Q: What is the target, and where does the binder sit on it?

A: It is a UPF0033 domain-containing protein from Aquificota, possibly just one domain of it. The binder, a 118-residue nanobody, covers a mostly helical surface bordered by loops. Structures and binding outcomes here all come from computation, with nothing measured.

Q: The target sequence is: MGRVIRLDVRDMEPPQPLVEISRRLGELEEGDRLEVLGSRPFVNLIPRLEELGFKYSIEEVEEGYLLTVER

The starting nanobody is: EVQLQESGGGLVQAGGSLRLSCAASGSTSRILLMGWYRQAPGKQREVVAVITSAGYADYVDSVKGRFTISRDNAKNTVYLQMNSLKPEDTAVYYCNVIYYGRYNKEEWGKGTLVTVSS

Predicted complex (target, then binder):
């Protein structure tokens, strides 16, 4: 059983959201899950997540977009 | 582990240009993000520009249109082209890498001084 790491980047100015998401991705261990709430649909991250073999989903939610990443 | 080597800093007049380089060596296959930060005297270190291995770049608003980050993936090197420099750009510039790993997840260069005189 791993940790769930939650991050809200909606109030951050560029490029801080990408920095913070990248830091949390670097901390992710097997079994951990990262949940990121943002204002935009995270499309610029997808090629790198796929290249590194992360599992992910993106959902539109009432507060914005929810990115979920697992190792 | 990842080691970083910066170069390209110096003294330049306002309106001028400089190009910074940062070469990453070691265990570079897991790099998530590379970027440049700066720290002016008496201020906190701030992010300037970042770039993913896929080439997506993003910038702090104060440098948009003047600075360009780029990377050479074959050399694991990032560049910061700084144009239309202003005295407020004076700072020590630090290269940074964030990578996916068990032990070392973020590394910093030793910094390179950029001084912009009027």
């Amino acid at each position: 059983m791993g940790r769930v790491i939650r991050l809200d980047v909606r109030d951050m100015e560029p490029p801080q959201p990408l920095v913070e998401i990248s830091r949390r991705l670097g901390e992710l261990e097997e079994g951990d899950r990262l949940e990121v709430l943002g204002s935009r649909p995270f499309v610029n991250l997808i090629p790198r997540l796929e290249e590194l073999g992360f599992k992910y989903s993106i959902e539109e939610v009432e507060e914005g977009y929810l990115l979920t990443v697992e190792r | 582990e990842v080691q970083l080597q910066e170069s390209g800093g110096g003294l330049v007049q306002a309106g001028g240009s400089l190009r910074l380089s940062c070469a990453a060596s070691g265990s570079t296959s897991r790099i998530l993000l590379m970027g440049w930060y700066r720290q002016a005297p008496g201020k906190q270190r701030e992010v300037v520009a970042v770039i993913t291995s896929a080439g997506y770049a993003d910038y702090v608003d104060s440098v948009k249109g003047r600075f360009t980050i780029s990377r050479d993936n074959a050399k694991n090197t990032v560049y910061l082209q700084m144009n239309s420099l202003k005295p407020e750009d004076t700072a020590v510039y630090y290269c940074n890498v964030i990578y996916y790993g068990r032990y070392n997840k973020e590394e910093w260069g030793k910094g390179t001084l950029v001084t912009v005189s009027s």

Which residues make up the site?

A: The target's helices supply nonpolar Leu18, Val19, Leu25 and Leu52, along with Ser22, Arg23, Gly26, Asn44 and Arg48. Its loops add Glu13, Pro15, Phe54 and Arg71. Numbering is sequential along each chain, with no antibody scheme. Each variant is compared with the reference, the best design so far.

Q: What does Tyr59Leu do in the binder's CDR2?

A: Predicted binding is essentially unchanged. Both side chains only graze the target's Pro14 and Pro15, so there is probably little to lose.

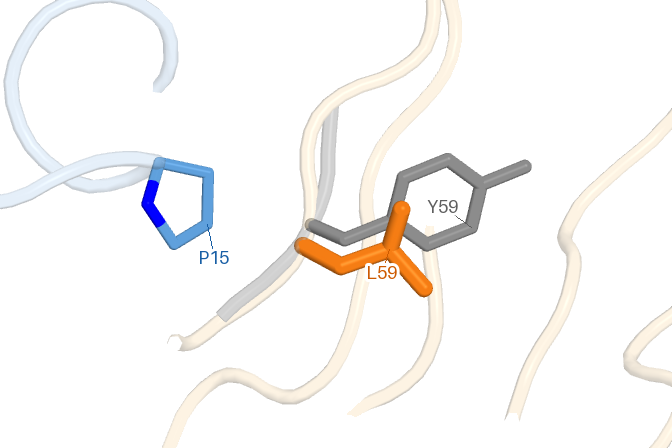
Tyr59Leu near Pro15, with the old side chain gray, the new one orange and target residues blue. The close-ups each come from a single predicted structure, whose polar contacts are dashed; the text follows the consensus of the predictions, so the two can differ.

Q: And Tyr100Phe, in CDR3?

A: It is expected to make little difference. Tyrosine lies against the target's Phe54 and Arg71, hydrogen bonding to the latter. Phenylalanine touches Gly26 and Arg71 without that bond, suggesting the hydroxyl is dispensable.

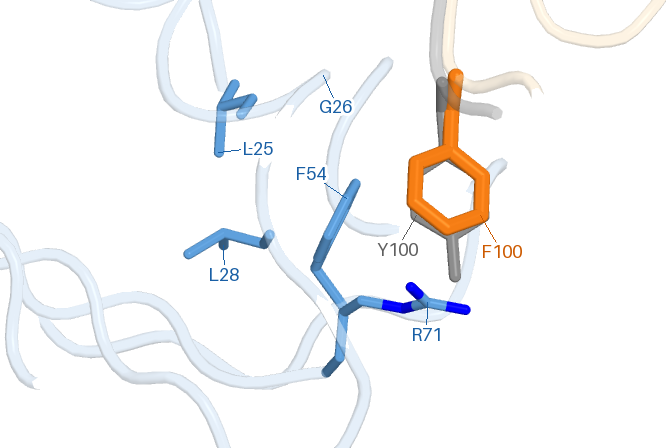
Tyr100Phe with the target's Leu25, Gly26, Leu28, Phe54 and Arg71.

Q: How does Ile98Asn, also in CDR3, fare?

A: This variant is predicted to bind more weakly. Both residues meet the target's Ser22 and Arg23. Those neighbors are polar, but their carbon portions may suit isoleucine better than an amide that gains no hydrogen bond.

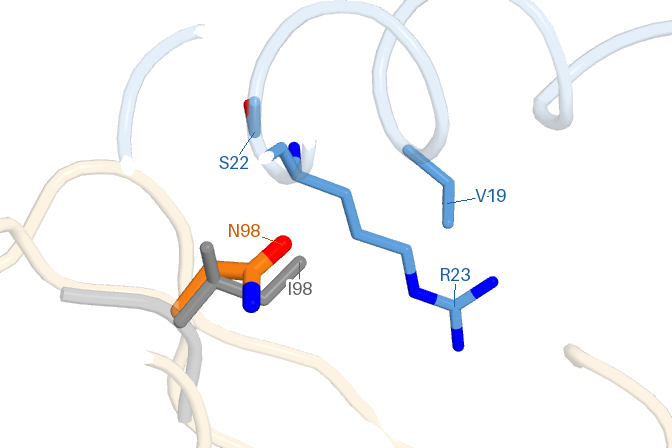
Ile98Asn beside the target's Val19, Ser22 and Arg23.

Q: What about Leu33Ile in CDR1?

A: The mutation is expected to hurt. Leucine rests against the target's Leu18, Val19 and Ser22, while isoleucine misses Val19. The two are the same size, so branching nearer the backbone probably spoils the fit.

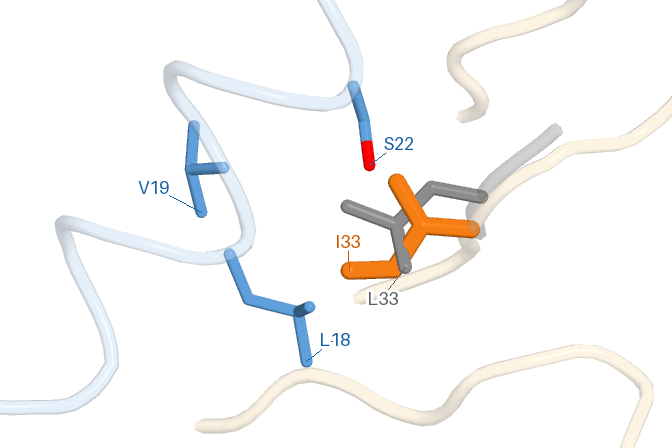
Leu33Ile with the target's Leu18, Val19 and Ser22.

Q: What happens with Tyr59Phe?

A: The prediction hardly moves. Removing the hydroxyl leaves the same glancing contact with the target's Pro14 and Pro15, consistent with a peripheral position.

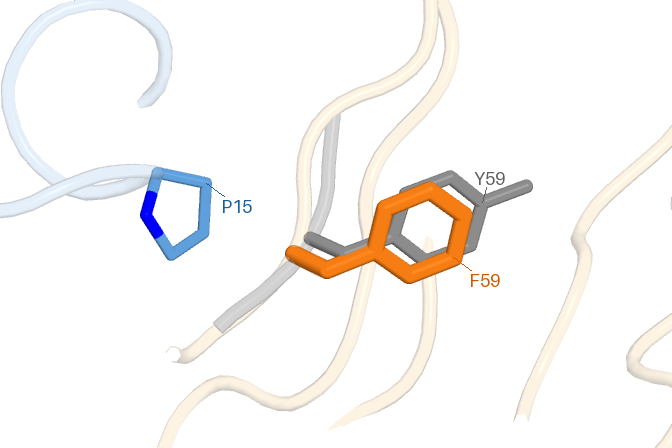
Tyr59Phe near the target's Pro15.

Q: And Leu32Phe, in CDR1?

A: Weaker binding is predicted. Leucine nestles against the target's Leu25 and Leu52, and phenylalanine reaches Gly26 and Phe54 as well. Touching more need not mean fitting better: a flat, rigid ring may match this patch less well.

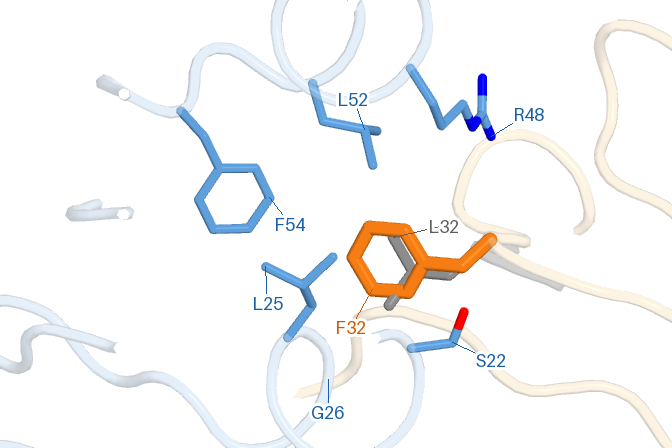
Leu32Phe among the target's Ser22, Leu25, Gly26, Arg48, Leu52 and Phe54.

Q: What does Arg30Asn do in the same loop?

A: It is expected neither to help nor to hurt. Arginine brushes the target's Arg48, and asparagine brushes Arg48 and Leu52, apparently too lightly to matter.

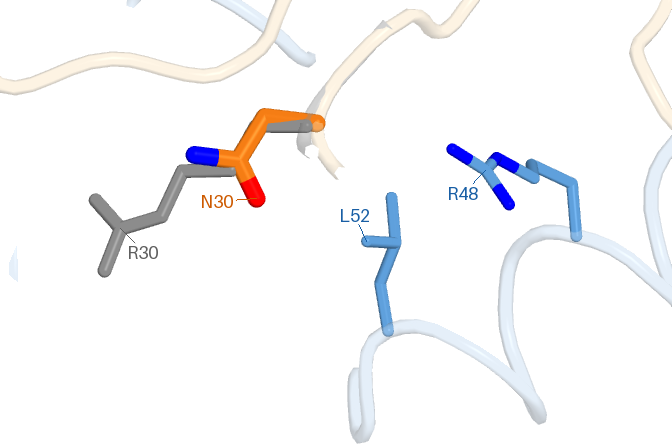
Arg30Asn near the target's Arg48 and Leu52.

Q: How about Leu33Ala?

A: The nanobody is predicted to bind more weakly. Alanine loses the target's Leu18 and Val19 and scarcely reaches Ser22. The binder's Val50 picks up Val19, but that seems not to replace the lost nonpolar contact.

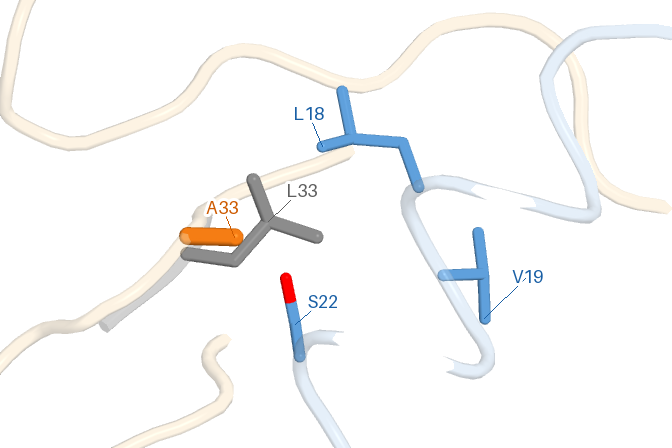
Leu33Ala with the target's Leu18, Val19 and Ser22.

Q: What comes of Lys105Asn, in CDR3?

A: This variant is predicted to bind more tightly and becomes the reference. Lysine simply leans on the target's Gly26. Asparagine keeps that contact and hydrogen bonds to the glycine's backbone. Glycine leaves the main chain accessible, which plausibly suits a short amide.

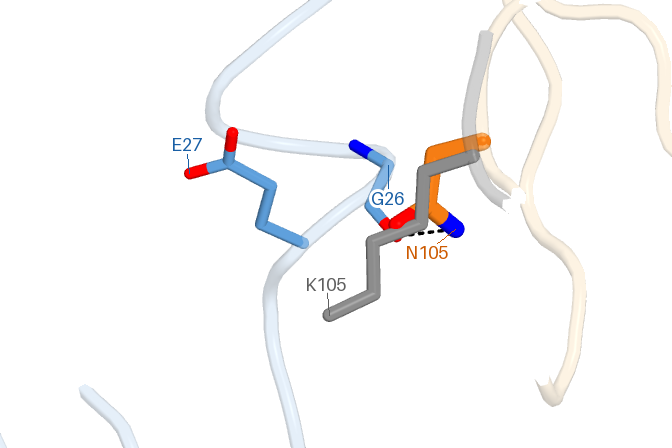
Lys105Asn beside the target's Gly26 and Glu27.

Q: With Asn105 in place, what does Val50Met do in CDR2?

A: It is expected to hurt. Valine sits against the target's Pro15, and methionine extends to Val19 too. The contacts do not explain the loss, though a longer, more flexible chain may be awkward to accommodate.

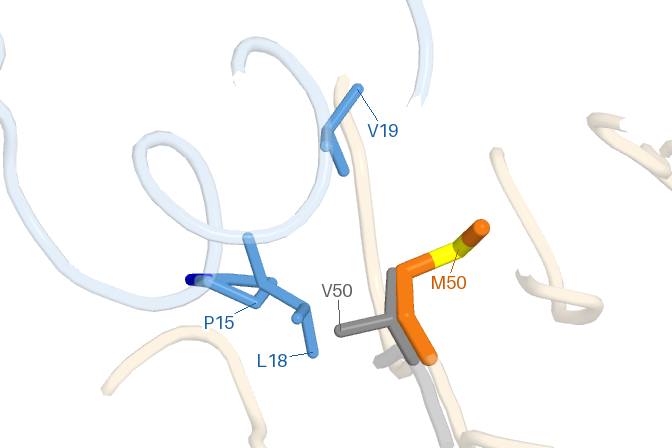
Val50Met with the target's Pro15, Leu18 and Val19.

Q: And Tyr100Leu?

A: Tighter binding is predicted, so Leu100 joins Asn105 in the reference. Here tyrosine touches the target's Gly26 and Arg71, hydrogen bonding to Arg71. Leucine keeps Gly26 but exchanges Arg71 for Leu52 and Phe54. Since phenylalanine made no difference earlier, the gain probably reflects leucine's fit to this nonpolar patch. It comes despite the binder's Thr52 losing the target's Leu18, and the binder's Arg30 nearing the similarly charged Arg71.

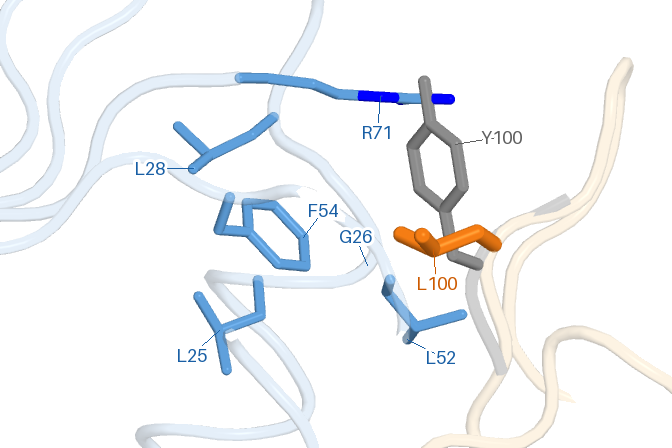
Tyr100Leu among the target's Leu25, Gly26, Leu28, Leu52, Phe54 and Arg71.

Q: How does Leu32Met fare?

A: The variant is predicted to bind more weakly. Methionine still meets the target's Leu25 and Leu52, and the binder's Thr52 regains Leu18, so the contacts give no clear cause. As with phenylalanine, being nonpolar seems insufficient without leucine's shape.

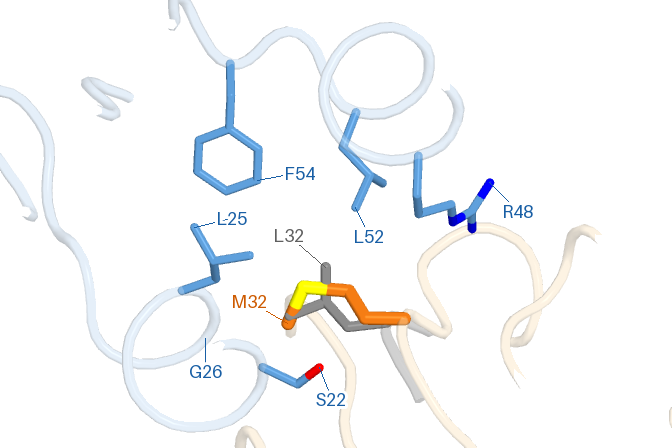
Leu32Met among the target's Ser22, Leu25, Gly26, Arg48, Leu52 and Phe54.

Q: What about Ser53Pro, in CDR2?

A: It is expected to help, and the reference takes on Pro53. Serine's initial hydrogen bond to the target's Arg48 is already absent by this stage, and both residues simply lie against that arginine. A less polar side chain may better suit its carbon stem, though the contacts cannot confirm this.

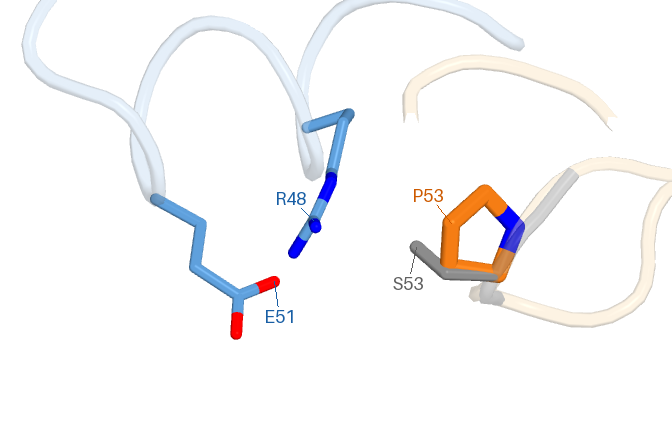
Ser53Pro with the target's Arg48 and Glu51.

Q: And Asp58Ser, further along that loop?

A: Predicted binding stays about level. Either residue touches the target's Pro15, and the binder's Thr52 recovers Leu18. The negative charge appears unnecessary beside an uncharged proline.

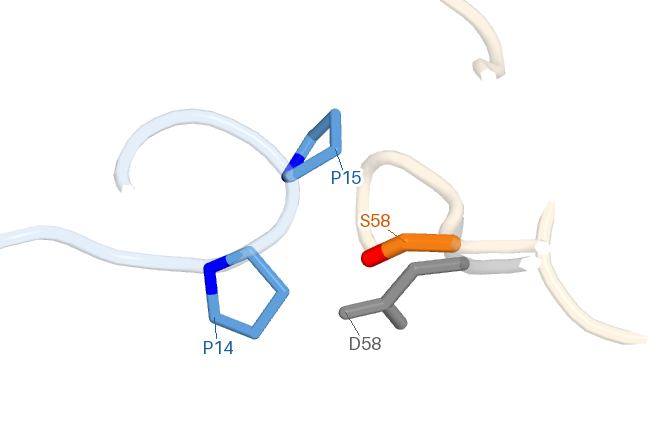
Asp58Ser near the target's Pro14 and Pro15.

Q: What does Asn104Lys do in CDR3?

A: No real change is expected. Neither residue makes lasting contact with the target, so the added charge presumably has no partner.

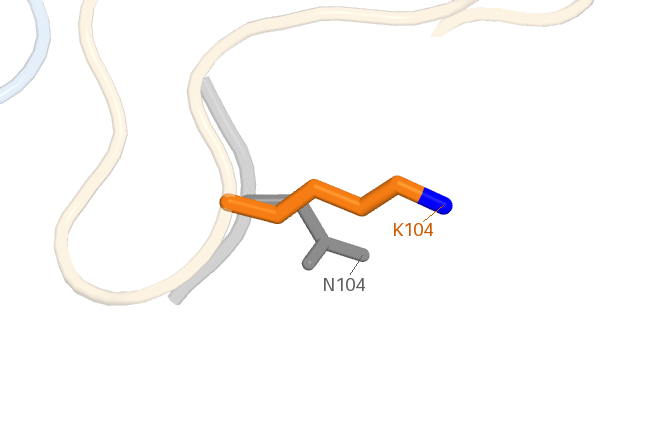
Asn104Lys, with no target residue close enough to draw.

Q: How about Leu33Phe?

A: Much weaker binding is predicted. The ring keeps the target's Val19 and Ser22 but loses Leu18, perhaps being too bulky to settle in. Of the residues tried here, only leucine engages all three.

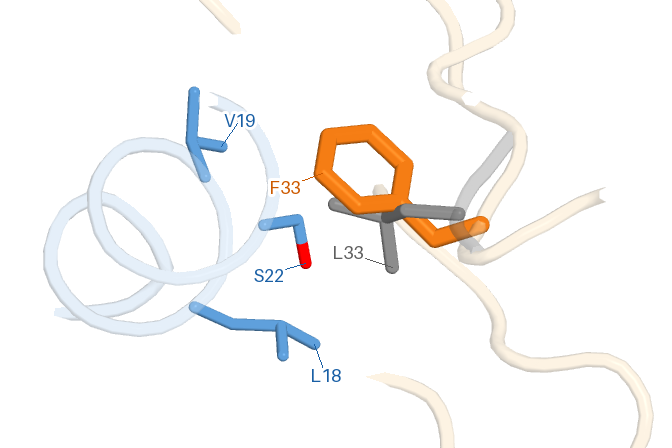
Leu33Phe with the target's Leu18, Val19 and Ser22.

Q: What happens with Ile31Trp, in CDR1?

A: The variant is predicted to bind about as well as the reference. This position hydrogen bonds to the target's Arg48 through the backbone, which may explain why a much larger side chain is tolerated. The binder's Tyr37 loses its hydrogen bond to the target's Arg23, without evident net cost.

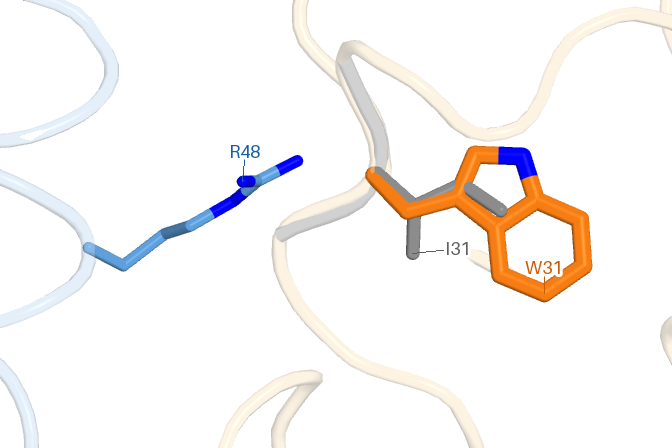
Ile31Trp beside the target's Arg48.

Q: And Pro53Val?

A: It is expected to leave binding much the same, and proline stays. Valine also rests on the target's Arg48, suggesting that a small nonpolar side chain matters more than proline's rigidity.

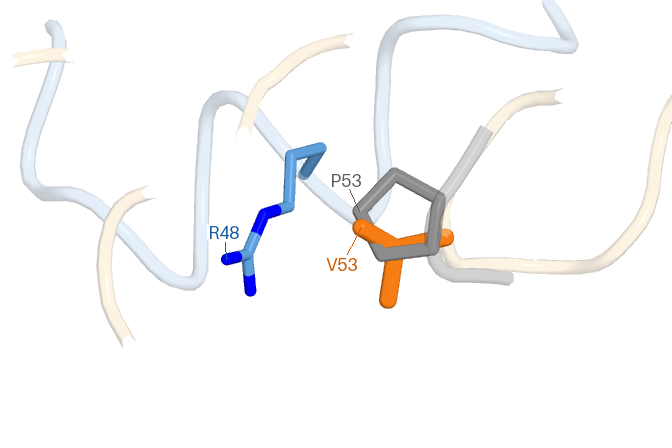
Pro53Val against the target's Arg48.

Q: What does Leu32Gln do?

A: This mutation is expected to hurt badly. Glutamine still lies against the target's Leu25 and Leu52, but they offer its amide no hydrogen bonds. Shielding a polar group from water there probably adds to the cost of losing leucine's shape.

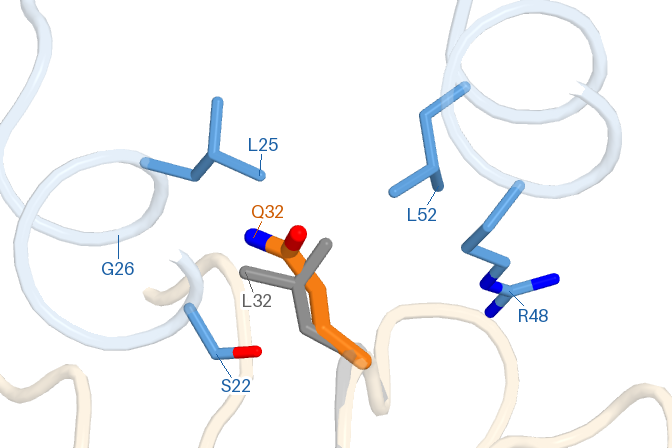
Leu32Gln among the target's Ser22, Leu25, Gly26, Arg48 and Leu52.

Q: Which design comes out best overall?

A: The one carrying Ser53Pro, Tyr100Leu and Lys105Asn. It is predicted to bind far more tightly than the starting nanobody, with a confidently modelled interface. In that model, the binder's Leu100 touches the target's Gly26 and Phe54. Asn105 still meets Gly26, but its hydrogen bond no longer appears, so that explanation remains tentative.

Its sequence is: EVQLQESGGGLVQAGGSLRLSCAASGSTSRILLMGWYRQAPGKQREVVAVITPAGYADYVDSVKGRFTISRDNAKNTVYLQMNSLKPEDTAVYYCNVIYLGRYNNEEWGKGTLVTVSS

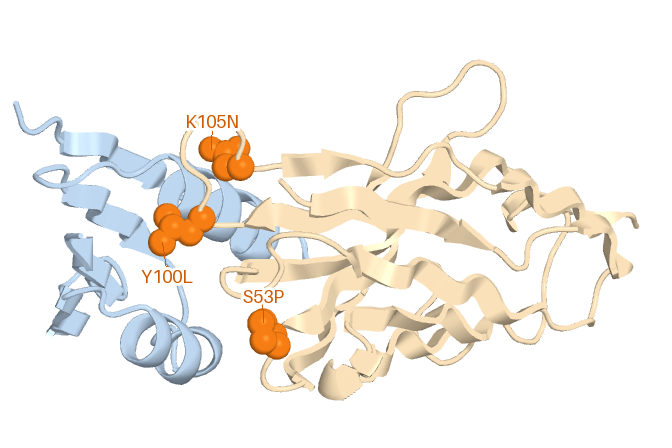
The whole final complex, with the target pale blue, the binder pale orange and side chains that differ from the start as orange spheres.

Q: So what does this target want from a binder?

A: The predictions favor well-fitted aliphatic side chains. The binder's Leu32 covers the target's Leu25 and Leu52, while Leu33 spans Leu18, Val19 and Ser22; every replacement tried at either position is expected to hurt. Also favored are the binder's Val50 against Pro15, Ile98 against Ser22 and Arg23, Leu100 against Gly26 and Phe54, proline or valine at 53 against Arg48, and a short amide at 105 beside Gly26.

The model also holds the target's Arg48 through backbone hydrogen bonds from the binder's Ser29 and Ile31, and its Arg23 through a Glu106 salt bridge and a Tyr37 hydrogen bond, though no variant isolates their value. Binder positions 30, 31, 58, 59 and 104 tolerate the changes tried. The predictions argue against aromatic rings at 32 or 33, shrinking 33, lengthening 50, and polar amides at 32 or 98.